# Fitting a nanobody to a response regulator

How can one binder cover exposed hydrocarbon while accommodating the charged groups beside it? That is the problem posed by this largely helical site on a Candidatus Brocadiales response regulator, from a family with a CheY-like receiver domain and a winged-helix DNA-binding domain. All structures and outcomes here are computed predictions, not experimental measurements.

Target sequence: MNTILVVDDNTNICYMMKHYLEEMKYDVITSHSGMDALEKVKNLKPDVMLLDIVMTGMGGLEVLRRVRLFDKDIGIIMISGLLDNTFSKTAFENGADEYITKPFDLDHLHECILVDLIMRSKQ

Starting nanobody: QLQLVESGGGLVQAGGSLRLSCTASGSELSMGWFRQGPGKEREFVAVIKKNESRQYYVDSVKGRFTISRDNAKNTLYLQMNSLKSEDTAVYYCAAIEVTNGEVQRYWGKGTRVTVSS

Predicted starting complex, target first:
Amino acid sequence: MNTILVVDDNTNICYMMKHYLEEMKYDVITSHSGMDALEKVKNLKPDVMLLDIVMTGMGGLEVLRRVRLFDKDIGIIMISGLLDNTFSKTAFENGADEYITKPFDLDHLHECILVDLIMRSKQ
Amino acid sequence: QLQLVESGGGLVQAGGSLRLSCTASGSELSMGWFRQGPGKEREFVAVIKKNESRQYYVDSVKGRFTISRDNAKNTLYLQMNSLKSEDTAVYYCAAIEVTNGEVQRYWGKGTRVTVSS
Repeated sequence: MNTILVVDDNTNICYMMKHYLEEMKYDVITSHSGMDALEKVKNLKPDVMLLDIVMTGMGGLEVLRRVRLFDKDIGIIMISGLLDNTFSKTAFENGADEYITKPFDLDHLHECILVDLIMRSKQ
Repeated sequence: QLQLVESGGGLVQAGGSLRLSCTASGSELSMGWFRQGPGKEREFVAVIKKNESRQYYVDSVKGRFTISRDNAKNTLYLQMNSLKSEDTAVYYCAAIEVTNGEVQRYWGKGTRVTVSS
């Protein structure tokens, strides 16, 4: 069973995504801060991280940068509000696999997760 | 439903080039190439995302292989340059469709590539 880490300081968004992904038979971990996300990536080794950019404290772009210093194999899908679209270039330069703007289609999100899992399962 | 038909395989000398094609009827999907070498498991080669925003390659083919698609022709391509004997494999086209949370995965029948020394 593949493990997905959902990182967003909005707990309602985390629970919505967790519920959806658990219906699709994923093991889901949630995190509400950048520091907690870093610890969970190190300790729990999730297969894919869904990472919101705008968070209180450490933002998602900094989480992305720090994760890539120690984990090149985790799939990272950035999630952004409309006002944050200008950061997509930075996200890809720092090693994000995908950049998805809110609001987003859950089927599209799921396709991005599946492609990441397939791409990385043979490394 | 969705059919994937590969073509372009063949026998080629080391250092040569081949271009594989995969025709997929009617859908914008995330698509990729996988390969299965003699006595090996099927492995990832390359993928191009649904919106063509990004392409990814296994490390062993980076700089030598290029994935692309022509949406007007519903065709996925793999340009393979500087071929090596270890590239010998059956190459499979693959596609992923997700609708209402349900996953459909599509595989072609494969096209054989043999690289001779």

Numbering runs sequentially along each chain, without an antibody scheme. Residues belong to the binder unless marked as the target's. Each variant is made from, and compared with, the best design so far, called the incumbent.

## Around the target's helix

Problem: S30K/V98Y replaces a serine grazing target E111 and V115, and a valine resting against target D107, H110 and E111. What would you expect this to do to binding strength?

Solution: Probably weaken it. No reliable pose emerges, and neither edit can be blamed separately.

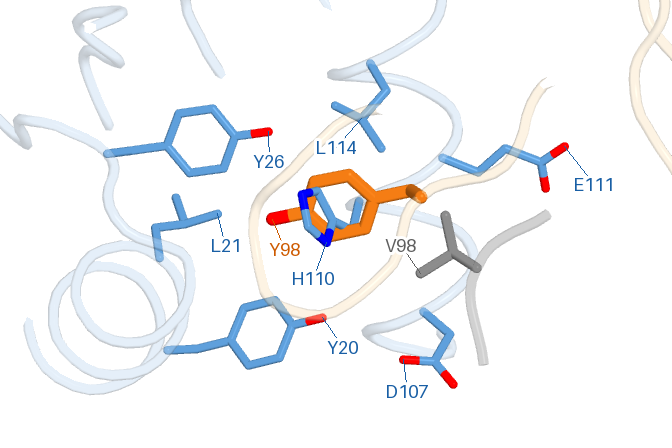
V98Y overlaid on the earlier pose near target D107, H110 and E111, with the old side chain gray, the new orange and the target blue. Each close-up shows one of several predicted models, with close polar atoms joined by dashes; only those that persist from model to model count as bonds in the text.

Problem: R105E reverses the charge of a residue that just brushes target L114. Is this variant a stronger or weaker binder than the incumbent?

Solution: Neither; it is predicted to be about on par and is not kept. E105 has no steady contact. The pose shifts, K49 hydrogen-bonds to the target D97 backbone, and V47 leaves target V115. Charge at 105 seems unimportant here.

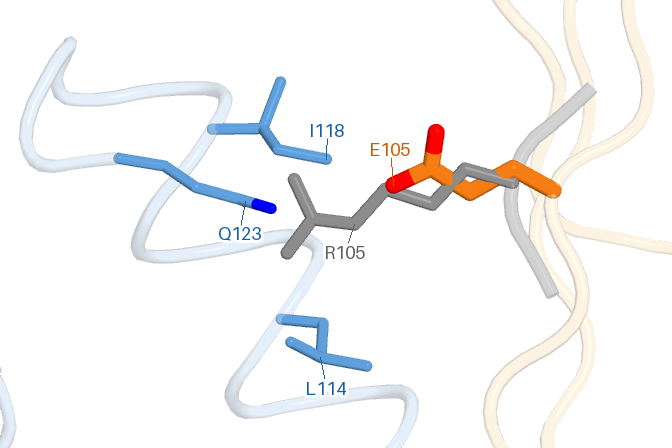
R105E beside target L114, I118 and Q123.

Problem: Y56 lies against target D97 and M119 and hydrogen-bonds to the former's backbone. Would you expect Y56→T to destabilise the complex?

Solution: Yes, the complex is likely destabilised. Its arrangement becomes uncertain, perhaps because threonine cannot match tyrosine's reach.

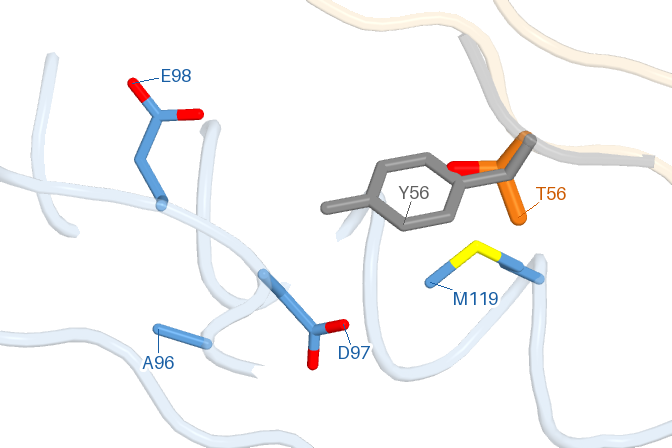
Y56T overlaid on the earlier pose near target D97 and M119.

Problem: V98→H replaces the valine touching target D107, H110 and E111. What should happen to binding, if anything?

Solution: It probably weakens. Histidine may suit this spot poorly, but there is no dependable pose to show why.

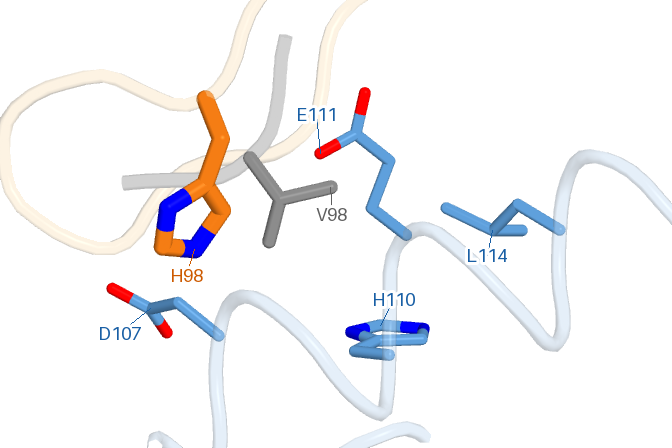
V98H overlaid on the earlier pose near target D107, H110 and E111.

Problem: I96→V trims a side chain lying against target L114 and I118. Is the variant stronger or weaker?

Solution: About level in predicted binding, so the incumbent stays. Valine keeps both contacts, which may explain the tolerance. In a shifted pose, K49, V98 and N100 reach target H108, Y26 and K25 respectively, while V47 leaves target M119.

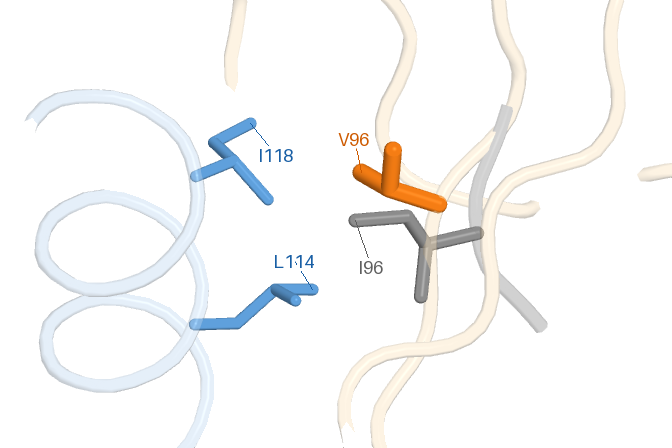
I96V beside target L114 and I118, with the old binder overlaid on the new pose.

Problem: Y56→S removes the ring that meets target D97 and M119. Would you expect destabilisation?

Solution: Yes, that is likely, and no clear pose forms. Serine retains a hydroxyl but presumably cannot carry it to the target's backbone or replace the ring's packing.

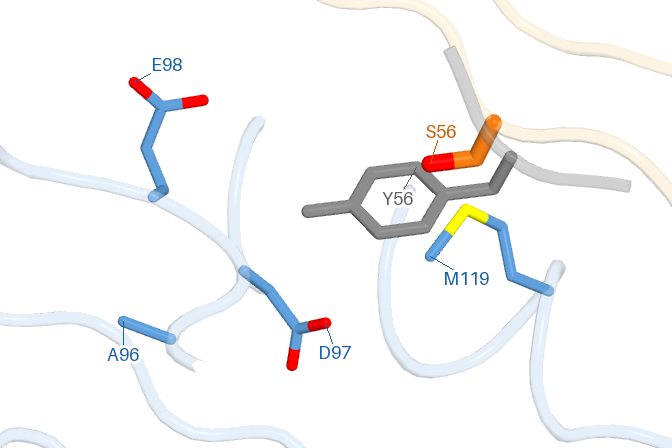
Y56S near target D97 and M119.

Problem: N100 hydrogen-bonds through its backbone to target D107. What would N100→D do to binding strength?

Solution: Probably weaken it. The binder has no reliable placement, possibly because the new carboxylate repels the target's aspartate.

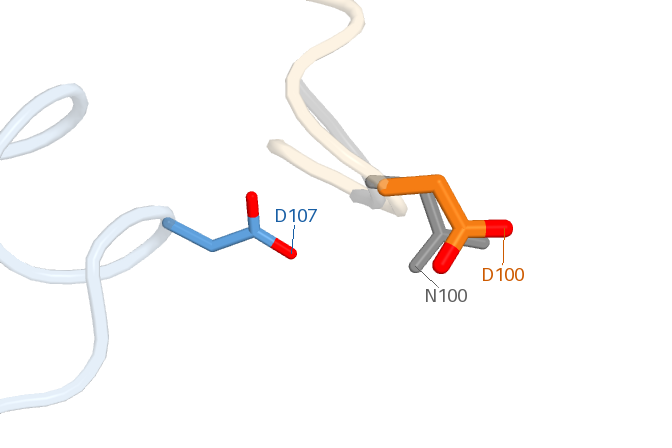
N100D near target D107.

Problem: S30→T/V98→Y changes the serine skimming target E111 and V115, and the valine against target D107, H110 and E111. Is this a stronger or weaker binder?

Solution: Stronger, by prediction, and it becomes the incumbent. T30 rests on target V115, while Y98 touches target H110 and M24 and hydrogen-bonds to the latter's backbone. V103 reaches target L117, and K49 and R105 hydrogen-bond to target H108 and S121 respectively. Only position 30 differs from the first variant, so threonine is preferred to lysine alongside Y98, perhaps for its compact shape.

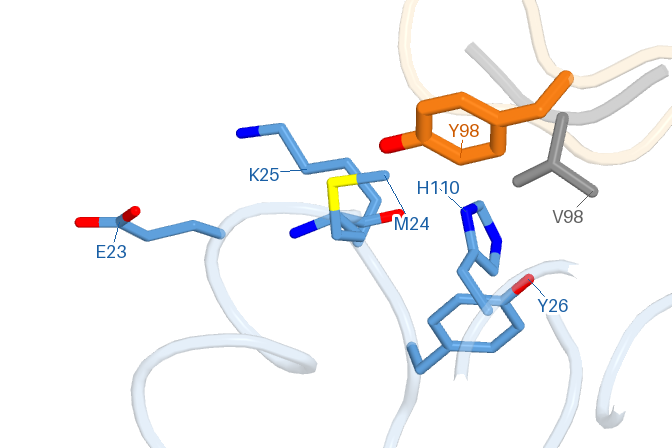
V98Y near target M24 and H110, with the old binder overlaid on the new pose.

## The flanks and the target's tail

Problem: R54 leans on target F92 and forms a salt bridge with target E98. Would you expect R54→M to destabilise the complex?

Solution: Yes, it is likely destabilised. Methionine only grazes target E98, suggesting that a long neutral chain cannot substitute for the charge pair.

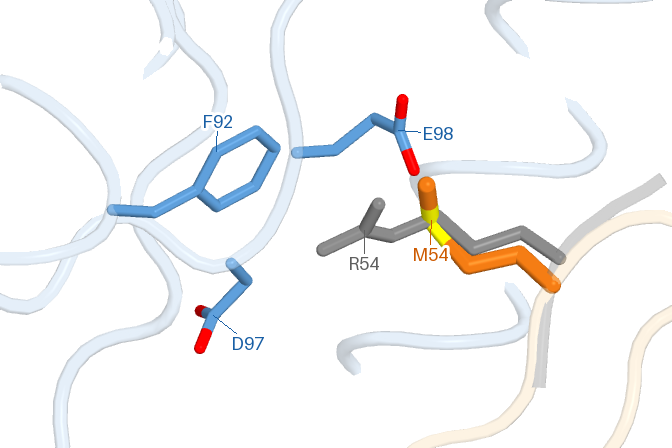
R54M beside target F92 and E98.

Problem: Y98→V/R105→L replaces the tyrosine on target M24 and H110 and the arginine hydrogen-bonded to target S121. What do you expect for binding?

Solution: It probably weakens greatly, with no trustworthy pose. Both hydrogen-bonding side chains are gone, though their separate costs are unknown.

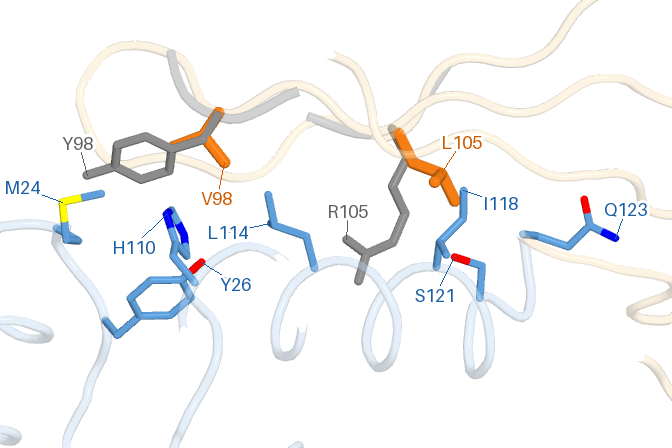
Y98V/R105L overlaid on the earlier pose near target M24, H110 and S121.

Problem: R105→F puts an aromatic ring in place of the arginine bonded to target S121. Is the variant stronger or weaker than the incumbent?

Solution: Stronger in the prediction, and the edit is carried forward. F105 lies against target S121 and Q123. F34 and R42 also reach target Q123, with R42 adding a hydrogen bond between backbones. The flat ring plausibly helps seat the target's tail.

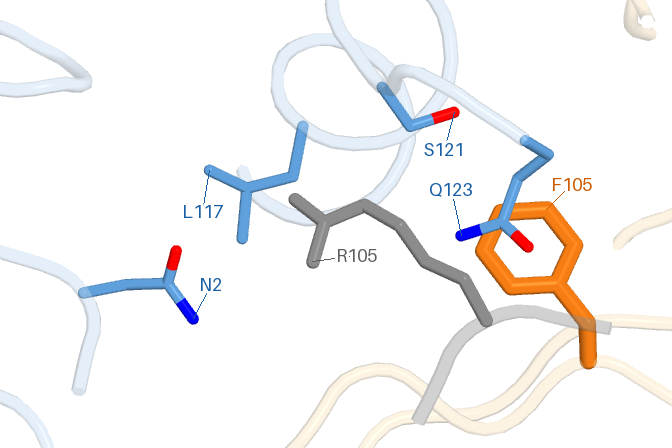
R105F beside target S121 and Q123.

Problem: V103 contacts target L114 and L117, and F105 contacts target S121 and Q123. Would V103→L/F105→M destabilise the complex?

Solution: Yes, probably severely. L103 retains only target L117, M105 finds no lasting partner, and target Q123 loses its F34 contact and its backbone bond to R42. A loosened tail may contribute, but either edit could be responsible.

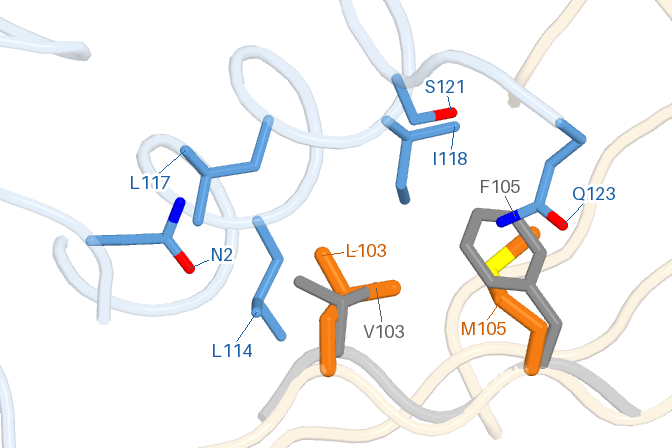
V103L/F105M near target L114, L117, S121 and Q123.

Problem: G101→F adds a side chain where glycine lightly brushes target N2, M24 and K25. What would this do to binding?

Solution: Probably weaken it greatly. F101 settles against target M24 and K25, while Y98 trades target L117 for target M24. These contacts do not readily explain so large a loss; the loop may need glycine's backbone freedom.

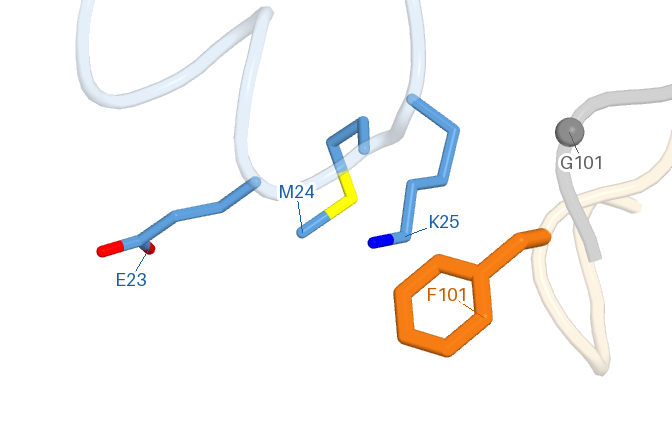
G101F beside target M24 and K25.

## The acidic patch and the binder's long loop

Problem: K49 forms a salt bridge with target E98, hydrogen-bonds to target H108 and touches target E111. Is the K49→L variant a stronger or weaker binder?

Solution: Stronger, as modelled, making it the incumbent. L49 keeps only the contact with target E111. V47 moves from target I118 to target V115, and Y98 leaves target H110 and bonds to the target N2 backbone. Burying lysine's charge may cost more than its polar bonds repay.

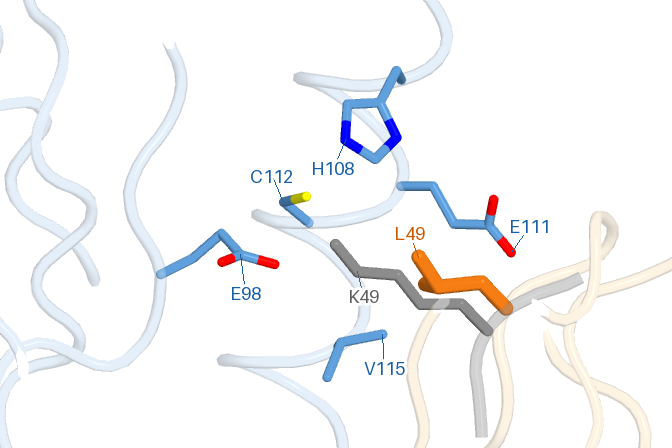
K49L among target E98, H108 and E111.

Problem: L49→R puts a positive charge where leucine rests against target E111. Would you expect a less stable complex?

Solution: Yes, stability likely falls. Arginine keeps that contact and hydrogen-bonds to target H108, but Y98 loses its bond to target N2. As with lysine, stripping water from a charge may be costly here.

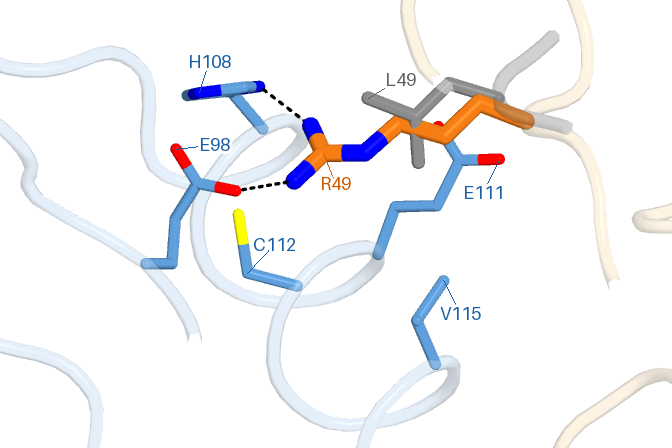
L49R among target E98, H108 and E111.

Problem: F105→L exchanges the ring on target S121 and Q123 for a branched chain. What should that do to binding strength?

Solution: Probably reduce it sharply. Leucine touches target I118 instead, while R42, F44 and I96 lose their packing against target Q123, I118 and L114 respectively. Hydrophobicity alone seems insufficient without the ring's shape and reach.

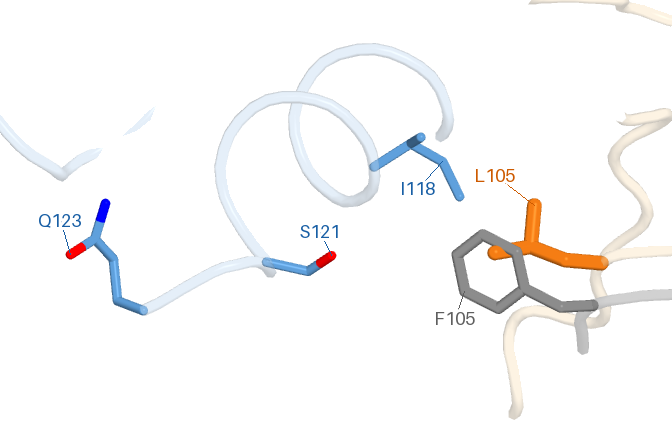
F105L near target I118, S121 and Q123.

Problem: Y98 nestles among target N2, K25, Y26 and L117, hydrogen-bonding to the backbones of the first two. Is the Y98→S variant stronger or weaker?

Solution: Weaker, by prediction. Serine bonds to target Y26 and G101 gains bonds to target N2 and M24, but F44 leaves target I118 and F105 leaves target S121. The new hydrogen bonds apparently cannot repay the lost packing.

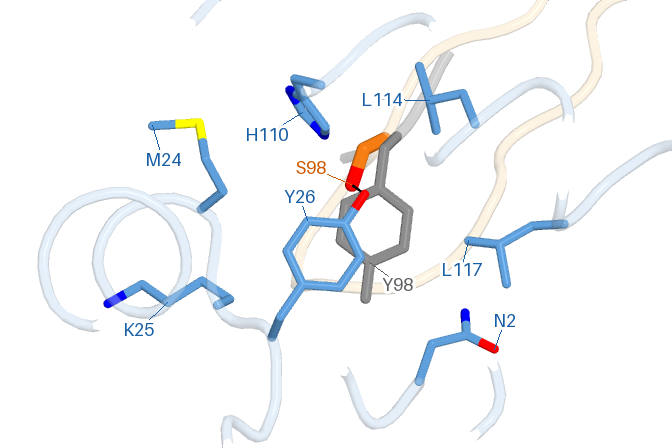
Y98S among target N2, K25, Y26 and L117.

Problem: L49→V shortens the side chain touching target E111. Would you expect it to destabilise the complex?

Solution: Yes, most likely. Valine still touches target E111, but T30 and K50 lose their hydrogen bonds to that glutamate, which now pairs with R54. Leucine's length may keep this network aligned.

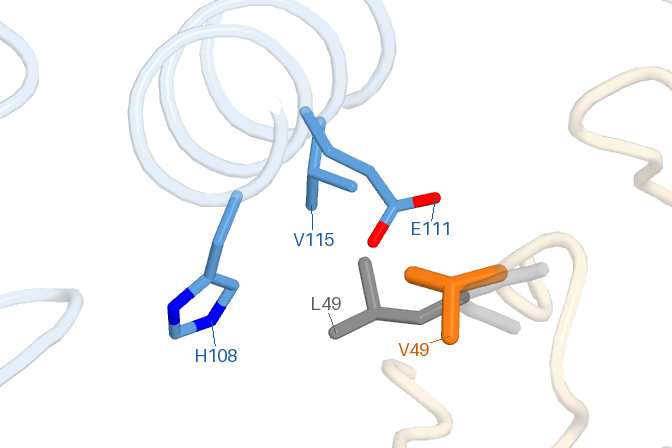
L49V beside target H108, E111 and V115.

Problem: E97→P replaces a glutamate in only glancing contact with target L114. What would it do to binding, if anything?

Solution: Probably weaken it greatly. Proline makes no steady contact, and Y98 switches its hydrogen bond from target N2 to target M24. F34 leaves target I118, and I96 leaves target L114. Proline's constrained backbone, which lacks an amide hydrogen, may distort the base of the loop.

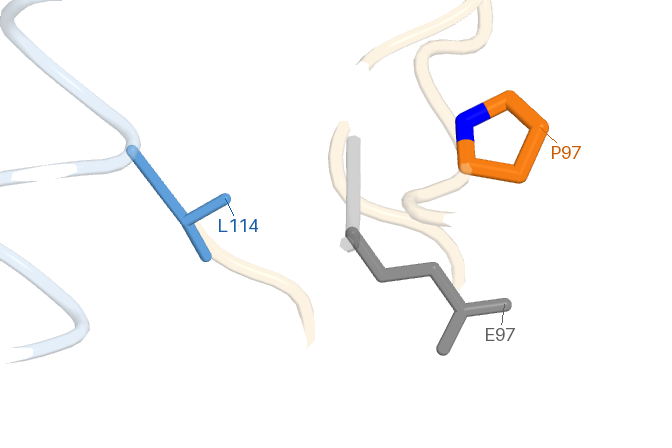
E97P near target L114.

## The whole interface

The best design overall carries S30→T/K49→L/V98→Y/R105→F. It is predicted to bind far better than the start, with a confidently modelled interface.

Final nanobody: QLQLVESGGGLVQAGGSLRLSCTASGSELTMGWFRQGPGKEREFVAVILKNESRQYYVDSVKGRFTISRDNAKNTLYLQMNSLKSEDTAVYYCAAIEYTNGEVQFYWGKGTRVTVSS

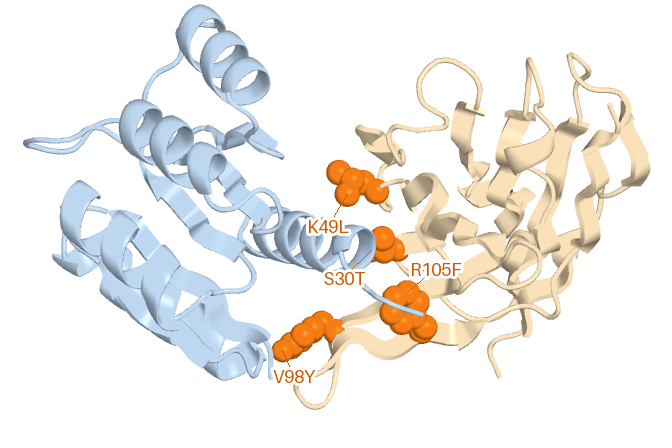
The final complex, with the target pale blue, the binder pale orange and side chains that differ from the start as orange spheres.

The predictions favor a hydrophobic centre, with F34, F44, V47, Y56, I96 and V103 covering target L114, V115, L117, I118 and M119. Valine appears tolerated at 96. Around that centre they favor aromatic rings: tyrosines at 56 and 98, which combine packing with hydrogen bonds, and phenylalanine at 105 against the target's tail.

Near the target's acids, the preference depends on position. Arginine suits 54, where it pairs with target E98, whereas neutral leucine at 49 and threonine at 30 suit the surroundings of target E111.

The predictions disfavor short replacements for the tyrosines, leucine at 105, and either a positive charge or valine at 49. In the long loop, they favor keeping glycine at 101 and avoiding aspartate at 100 and proline at 97.